# Nanobody variants against a bacterial YcfA family protein

The starting design is a nanobody (VHH) that rests all three of its CDR loops against a bacterial YcfA family protein.

Target sequence: MPKKIRELKAILRKAGFICLKDRGKGSHTVWEHPNVEKNVILSGKDGRDAQRYQEKRVEEAVKEAKKNEQS

Starting nanobody: QVQLVETGGGLVQPGGSLRLSCTASGFSVSVRWMNWVRQAPGKGLEWLSSILKSGSFKTYADSVKGRFTISRDNAKNTLYLQMNSLQPDDTAVYFCARTRMIRGVLILAYWGQGTQVTVSS

Structure prediction before any mutation:
């Protein structure tokens, strides 16, 4: 079963990302982390199922955040 | 090597303006969280301003809000601090620094030697 959008947001928050609500348009949100170069953009309301590309992007971004603690 | 170099300090009269520069090497300021901090004579460090990767998202300490503006020029890999309405208590060494997260803690890293700003009649 795919994760819900709210679950992806929780994963990002736990990994230290902040949500820039003023930068999002429509139903999407923009997430930044000091160790991650490319922002994560999540579209869809919290109760919607996430798409596979969103789940993969969140996983990649969290890995990048951890990897770049050494740089 | 990651390095930050601050320039543009000097002597200015009260009410005057000055623009500080911070040139980065070893990384791009456009994809990192960047900060200005200062240290007045005999005082601790005071955070002044941050700019996120989303360059329109900027934050300021209450002591400088409305007078100081953080910005950057990505082509020159340079961070700026525009300082207006300067007063004697703005006298300090000014530093730029990059935010990092290490073990879940935000730290400021890669400090230069700073640039002196003196506001005096």
């Amino acid at each position: 079963m795919p994760k819900k959008i709210r679950e992806l947001k929780a994963i990002l928050r736990k990994a230290g990302f902040i949500c820039l609500k003023d930068r999002g348009k429509g139903s999407h949100t923009v997430w930044e982390h000091p160790n991650v170069e490319k922002n994560v953009i999540l579209s869809g309301k919290d109760g919607r199922d996430a798409q596979r590309y969103q789940e993969k992007r969140v996983e990649e971004a969290v890995k990048e955040a951890k990897k770049n603690e050494q740089s | 090597q990651v390095q930050l170099v601050e320039t543009g300090g000097g002597l200015v009269q009260p009410g005057g303006s000055l623009r500080l520069s911070c040139t980065a090497s070893g990384f791009s300021v456009s994809v990192r969280w960047m900060n200005w901090v200062r240290q007045a004579p005999g005082k601790g460090l005071e955070w002044l301003s941050s700019i996120l990767k989303s360059g329109s998202f900027k934050t300021y300490a209450d002591s400088v809000k409305g007078r100081f503006t953080i910005s950057r020029d990505n082509a020159k890999n340079t961070l700026y601090l525009q300082m207006n309405s300067l007063q004697p208590d703005d006298t300090a060494v000014y530093f730029c620094a990059r935010t990092r997260m290490i073990r879940g803690v935000l730290i400021l890293a890669y400090w230069g030697q700073g640039t002196q700003v003196t506001v005096s009649s």

Numbering runs sequentially along each chain and follows no antibody scheme. In CDR1, W33 lies against target I18, E32, H33 and P34, while R32 forms a salt bridge with target E37. In CDR2, K53 hydrogen-bonds along the target stretch from E32 to N39, and F57 leans on target L20. CDR3 sets M101 against target G16 and H33 and reaches the target's C-terminal tail through R100, R103 and Y110.

Every complex described here is a computer model, and every binding outcome is a prediction rather than a measurement. Each trial mutates the template, meaning the best nanobody so far, and is compared with it.

## Trial 1: positions 33, 56 and 100

With W33->M, S56->Y and R100->T, the modelled interface deteriorates sharply. No reliable placement emerges for the variant, so its contacts are unknown. The mutations remove the tryptophan that hydrogen-bonds to target E32 and the arginine that holds the backbone of target E69 and S71, whereas S56 only grazes target R23. Their separate effects cannot be told apart.

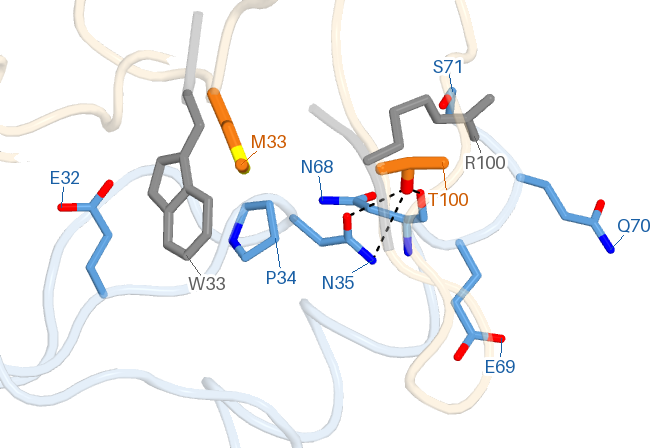
R100->T and W33->M, with old side chains in gray, new ones in orange, and target residues including E32, P34, E69 and S71 in blue. Each close-up shows one of several predicted models, with close polar atoms joined by dashes; some don't hold up in repeat predictions, and the text doesn't count them.

## Trial 2: positions 33 and 102

The variant carrying W33->I and I102->R is predicted to bind far more weakly, and the model cannot settle on how it sits. In the template, I102 hardly meets target E69, while W33 is central. The tryptophan is therefore the likelier loss, since isoleucine has neither its broad ring nor its hydrogen-bond donor.

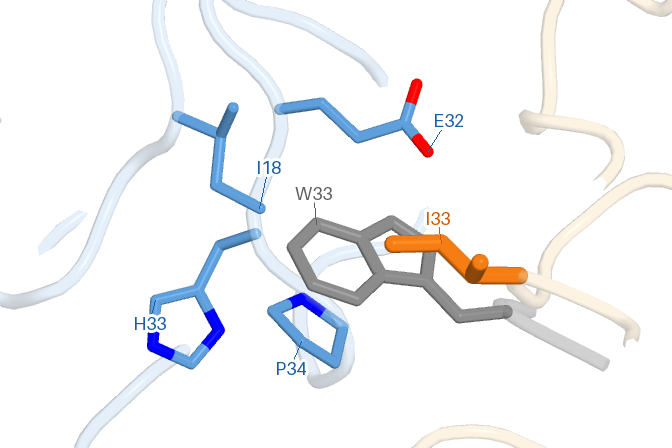
W33->I beside target I18, E32, H33 and P34.

## Trial 3: position 53

K53->R makes the modelled interface deteriorate. Arginine keeps the positive charge and reproduces the lysine's contacts, including hydrogen bonds to target N39 and the backbone of target V36 and E37. The contacts do not explain the result, although the bulkier tip may fit less comfortably.

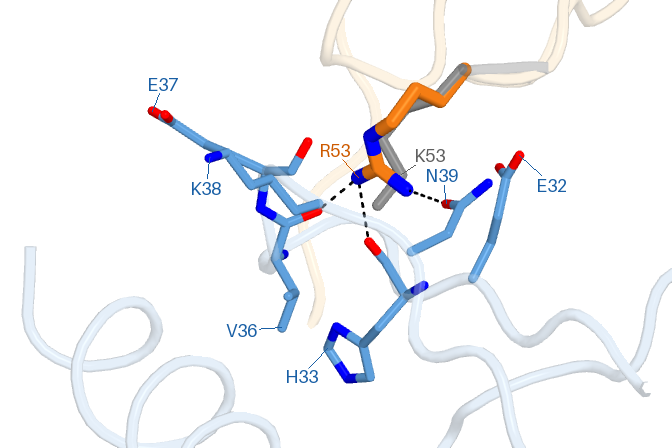
K53->R with target E32, V36, E37 and N39.

## Trial 4: positions 33 and 53

Pairing W33->Y with K53->T gives much weaker predicted binding, with no trustworthy bound arrangement. Tyrosine offers a smaller ring to the surface around target P34, and threonine is probably too short for the lysine's hydrogen bonds to target V36, E37 and N39. Either mutation or both could be responsible.

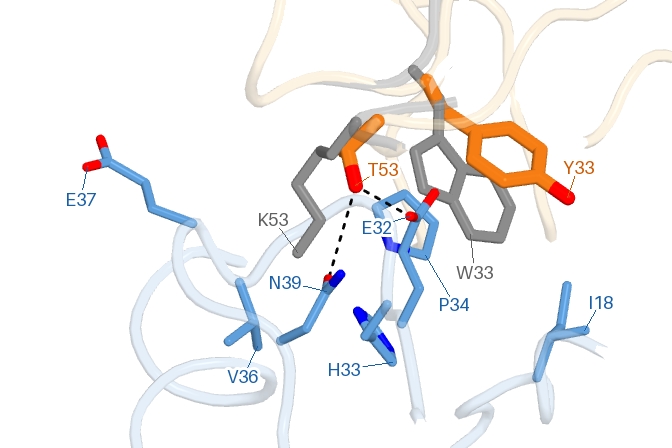
K53->T and W33->Y near target I18, E32, P34, E37 and N39.

## Trial 5: position 104

With G104->R, the modelled interface improves. Glycine makes only a glancing contact with target E69, whereas arginine lies along target K14 and A15 and hydrogen-bonds to the K14 backbone. Binder M101 also gains contact with target P34. Target K14 and A15 end a helix, where exposed carbonyls plausibly welcome a positive side chain. This variant becomes the template.

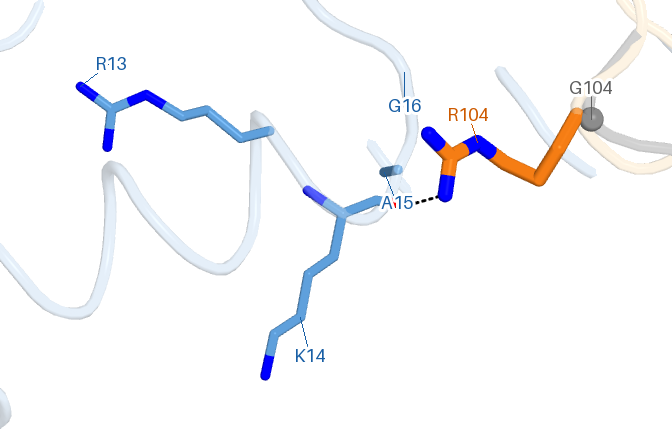
G104->R beside target R13, K14, A15 and G16.

## Trial 6: positions 54 and 104

After S54->M and R104->L, the nanobody is predicted to bind more tightly. Methionine gives up the serine's hydrogen bond to target R23 but settles against target L20 and V30, and its backbone still bonds to target E32. Leucine keeps contact with target A15 and loses the bond to target K14. Covering the hydrophobic strand residues is a plausible source of the gain, though this trial isolates neither mutation. Both are carried forward.

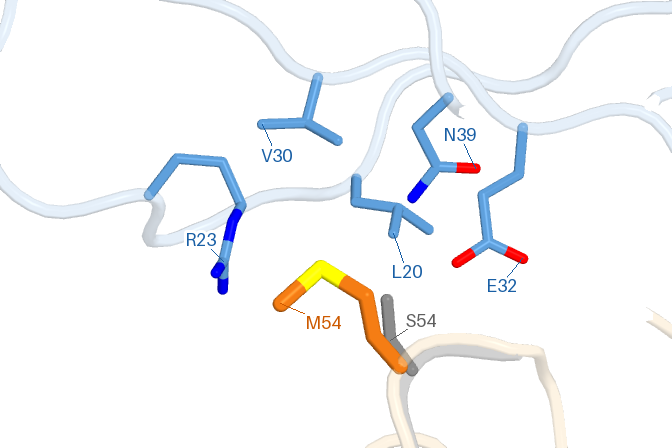
S54->M with target L20, R23, V30 and E32.

## Trial 7: positions 32, 33 and 52

Combining R32->F, W33->Y and L52->R causes a large deterioration of the modelled interface. Phenylalanine loses the salt bridge to target E37 and the hydrogen bonds to the backbone of target P34 and N35. Tyrosine still bonds to target E32 but no longer covers target I18 and H33. The new R52 forms salt bridges with target D22 and E32, yet the backbones of binder K53 and M54 let go of that glutamate.

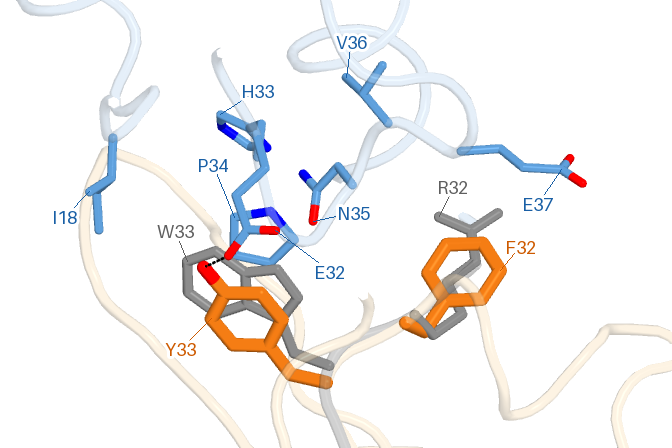
W33->Y and R32->F facing target I18, E32, P34, N35 and E37.

## Trial 8: position 103

R103->G leaves predicted binding essentially unchanged. This position bonds to target E69 through its backbone, which glycine does too, so the side chain appears dispensable. Nearby, binder R100 loses its hydrogen bond to target E69 and gains contact with target S71, while binder I102 closes on target E69. The template keeps R103.

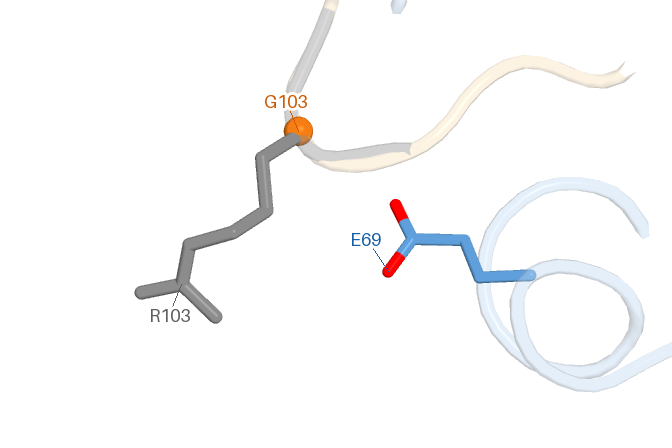
R103->G next to target E69.

## Trial 9: position 104

The L104->T variant is predicted to bind more weakly. Leucine rests against target A15, but threonine finds no lasting contact. The shorter side chain probably cannot reach the end of the helix, and the template keeps its leucine.

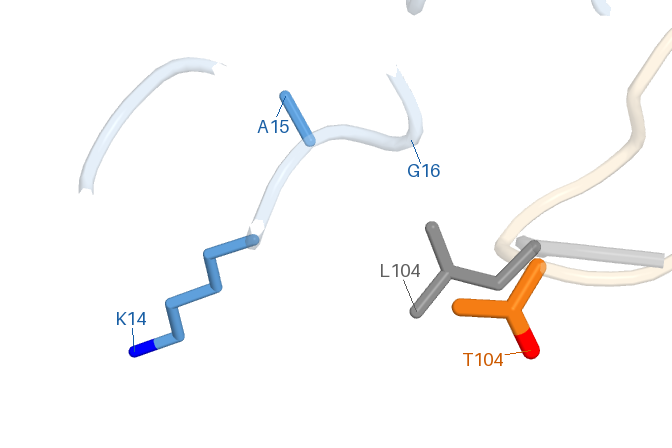
L104->T near target K14, A15 and G16.

## Trial 10: positions 55, 103 and 104

When G55->E, R103->G and L104->R are made together, the modelled interface improves. Arginine trades the leucine's contact with target A15 for one with target G16 and restores the hydrogen bond to the target K14 backbone. G103 retains the backbone bond to target E69, and position 55 has no stable target contact before or after.

The restored bond may help, but the credit cannot be assigned, even though R103->G alone is neutral in trial 8. All three mutations enter the template.

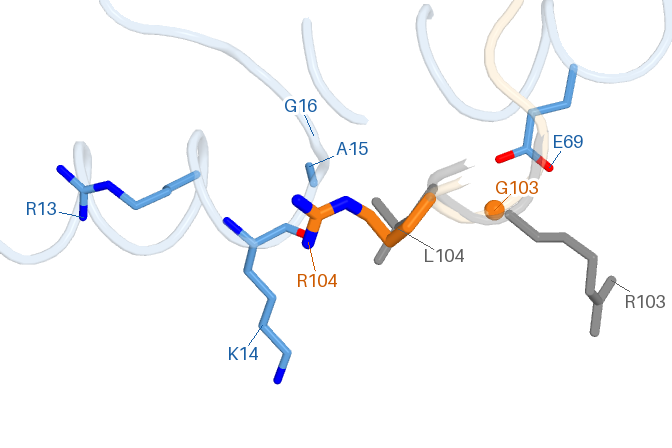
L104->R and R103->G with target K14, A15, G16 and E69.

## Trial 11: positions 31, 57 and 106

Predicted binding becomes much weaker with V31->P, F57->Y and L106->D. Proline retains little of the valine's contact with target E37, and neighbouring binder R32 loses its hydrogen bonds to the backbone of target P34 and N35, suggesting a distorted CDR1. Tyrosine keeps contact with target L20 and adds target R23. Aspartate loses the leucine's faint contact with target P34. No single cause is established.

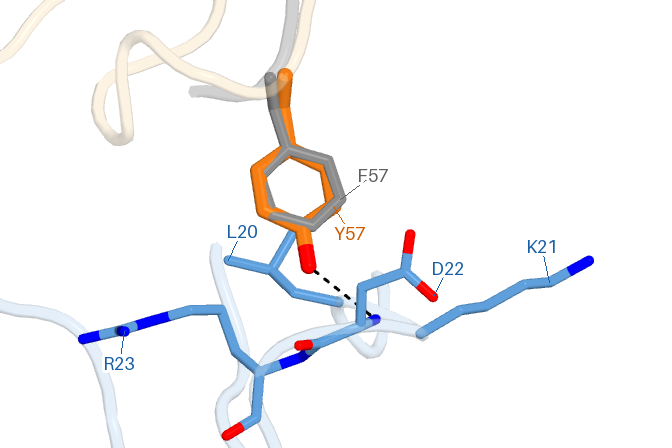
F57->Y beside target L20, K21, D22 and R23.

## Trial 12: positions 33 and 53

W33->L and K53->S together make the modelled interface deteriorate severely, and the complex is too uncertain to read. Leucine cannot supply the tryptophan's hydrogen bond to target E32. Serine lacks the charge and length with which lysine engages the target backbone at H33, V36 and E37.

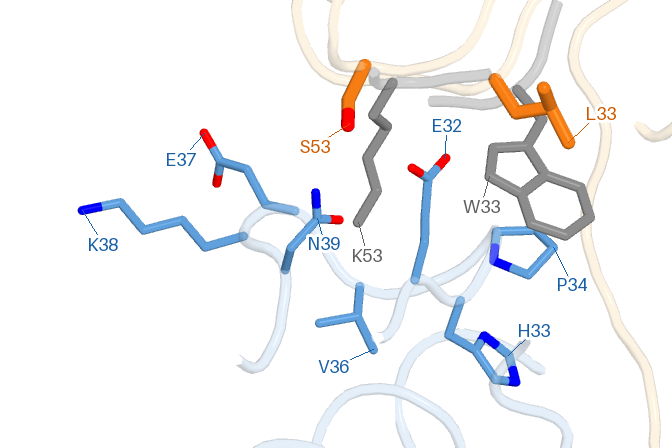
K53->S and W33->L with target E32, H33, P34, E37 and N39.

## Trial 13: position 33

With W33->V alone, the nanobody is predicted to bind far more weakly. Of the tryptophan's partners, valine reaches only target P34. CDR2 contacts also shift: K53 gains a salt bridge to target E32 but loses hydrogen bonds to target E37 and N39, and the M54 backbone releases target E32. The large ring thus seems both to cover the target and to keep its binder neighbours in position.

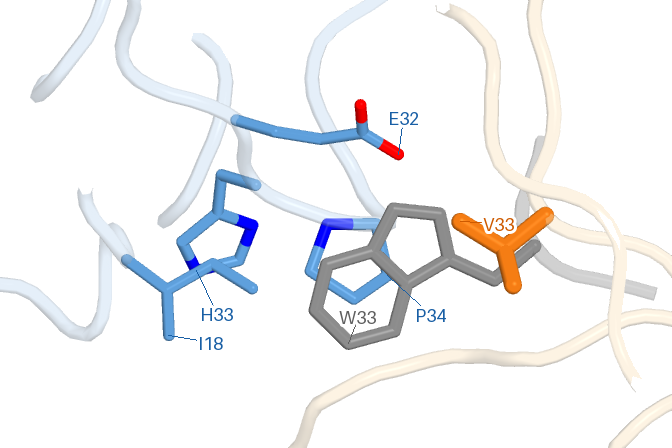
W33->V against target I18, E32, H33 and P34.

## Trial 14: positions 33, 53 and 101

The combination of W33->K, K53->N and M101->L is predicted to bind much more weakly. Its position on the target is unresolved. It replaces the aromatic ring, shortens the side chain that bonds to target N39, and alters the residue lying over target G16, H33 and P34. Given trial 13, losing W33 could be enough, so little can be concluded about M101->L.

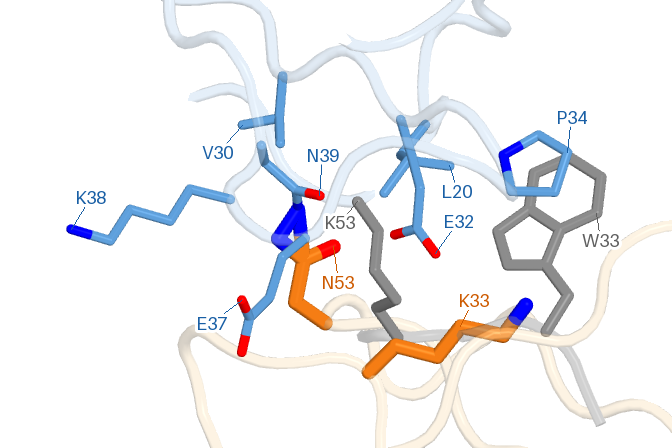
K53->N and W33->K near target E32, P34, E37 and N39.

## Trial 15: position 54

The modelled interface deteriorates with M54->G. Glycine loses the contacts with target L20 and V30 as well as the backbone hydrogen bond to target E32. This supports a role for hydrophobic cover here, although glycine's flexibility may also loosen CDR2.

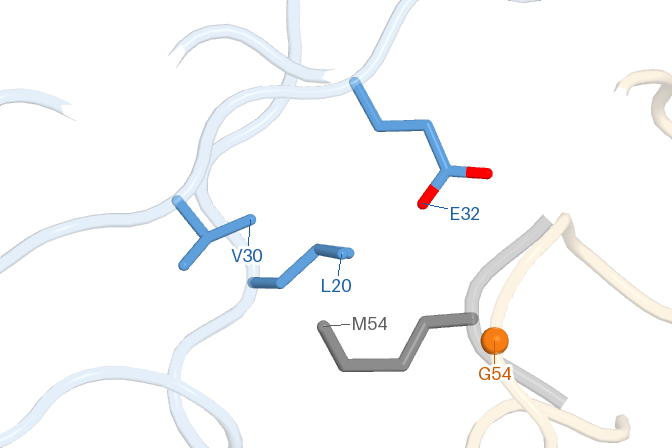
M54->G beside target L20, V30 and E32.

## Trial 16: positions 99, 101 and 104

Introducing T99->M, M101->S and R104->I weakens predicted binding. M99 only brushes target P34, against which the threonine sits. S101 keeps the backbone bond to target N35 and adds a hydrogen bond to target H33, but gives up the methionine's nonpolar contacts. I104 loses the bond to target K14 and merely skims the helix end. The cost may be spread across CDR3.

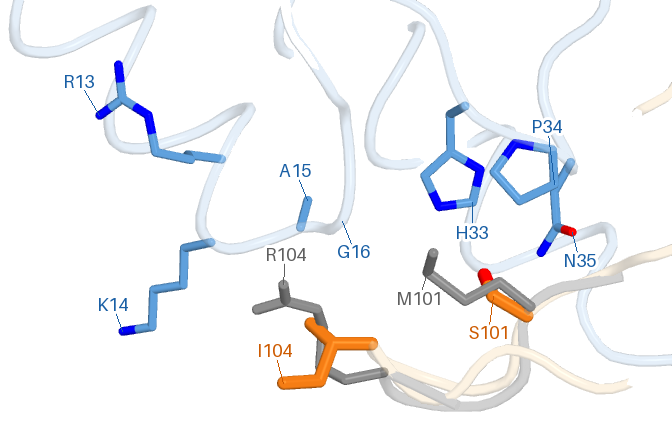
M101->S and R104->I with target K14, G16, H33, P34 and N35.

## Trial 17: position 52

On its own, L52->R makes the modelled interface deteriorate sharply. Leucine sits lightly beside target I18, L20 and E32. Arginine forms a salt bridge with target E32, but binder K53 loses hydrogen bonds to target E32 and H33, and binder M54 leaves target V30. As in trial 7, the new charge pair appears to disrupt a more valuable arrangement.

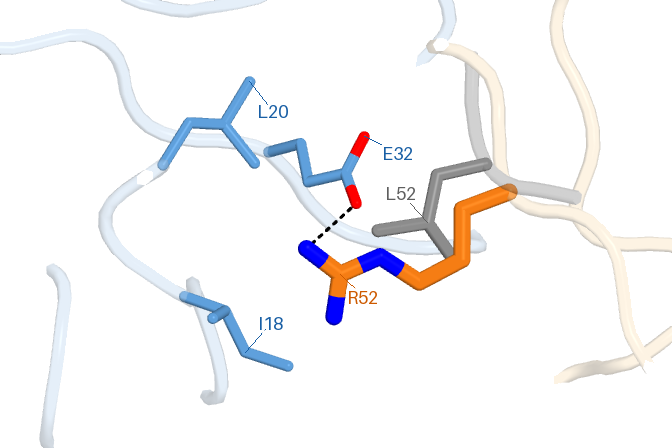
L52->R next to target I18, L20 and E32.

## The resulting design

The best design overall is the template from trial 10. It carries S54->M, G55->E, R103->G and G104->R relative to the start and is predicted to bind far more tightly, with a confidently modelled interface.

Final nanobody: QVQLVETGGGLVQPGGSLRLSCTASGFSVSVRWMNWVRQAPGKGLEWLSSILKMESFKTYADSVKGRFTISRDNAKNTLYLQMNSLQPDDTAVYFCARTRMIGRVLILAYWGQGTQVTVSS

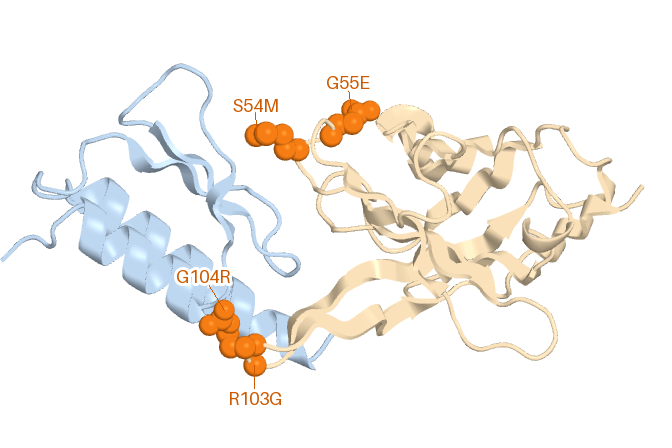
The whole final complex, with the target in pale blue, the binder in pale orange and side chains that differ from the start as orange spheres.

## What this target wants from a binder

The predictions favor a binder centred on the target stretch from E32 to N39. Tryptophan at binder position 33 supplies a broad ring and a hydrogen bond, and every variant lacking it fares far worse. Lysine at 53 bonds to the target loop and is preferred even over arginine. Binder R32 and M101 add polar and nonpolar contacts, though neither is tested alone.

Around this core, the models favor methionine at binder position 54, covering target L20 and V30, and a side chain at 104 that reaches the helix end at target K14 to G16, as arginine and leucine do. Position 103 appears to need only its backbone, and the contribution of E55 is unresolved.

The predictions argue against shrinking the side chains at binder positions 33, 54 and 104. They also disfavor arginine at 52, where a salt bridge to target E32 comes at the expense of the hydrogen bonds already around it.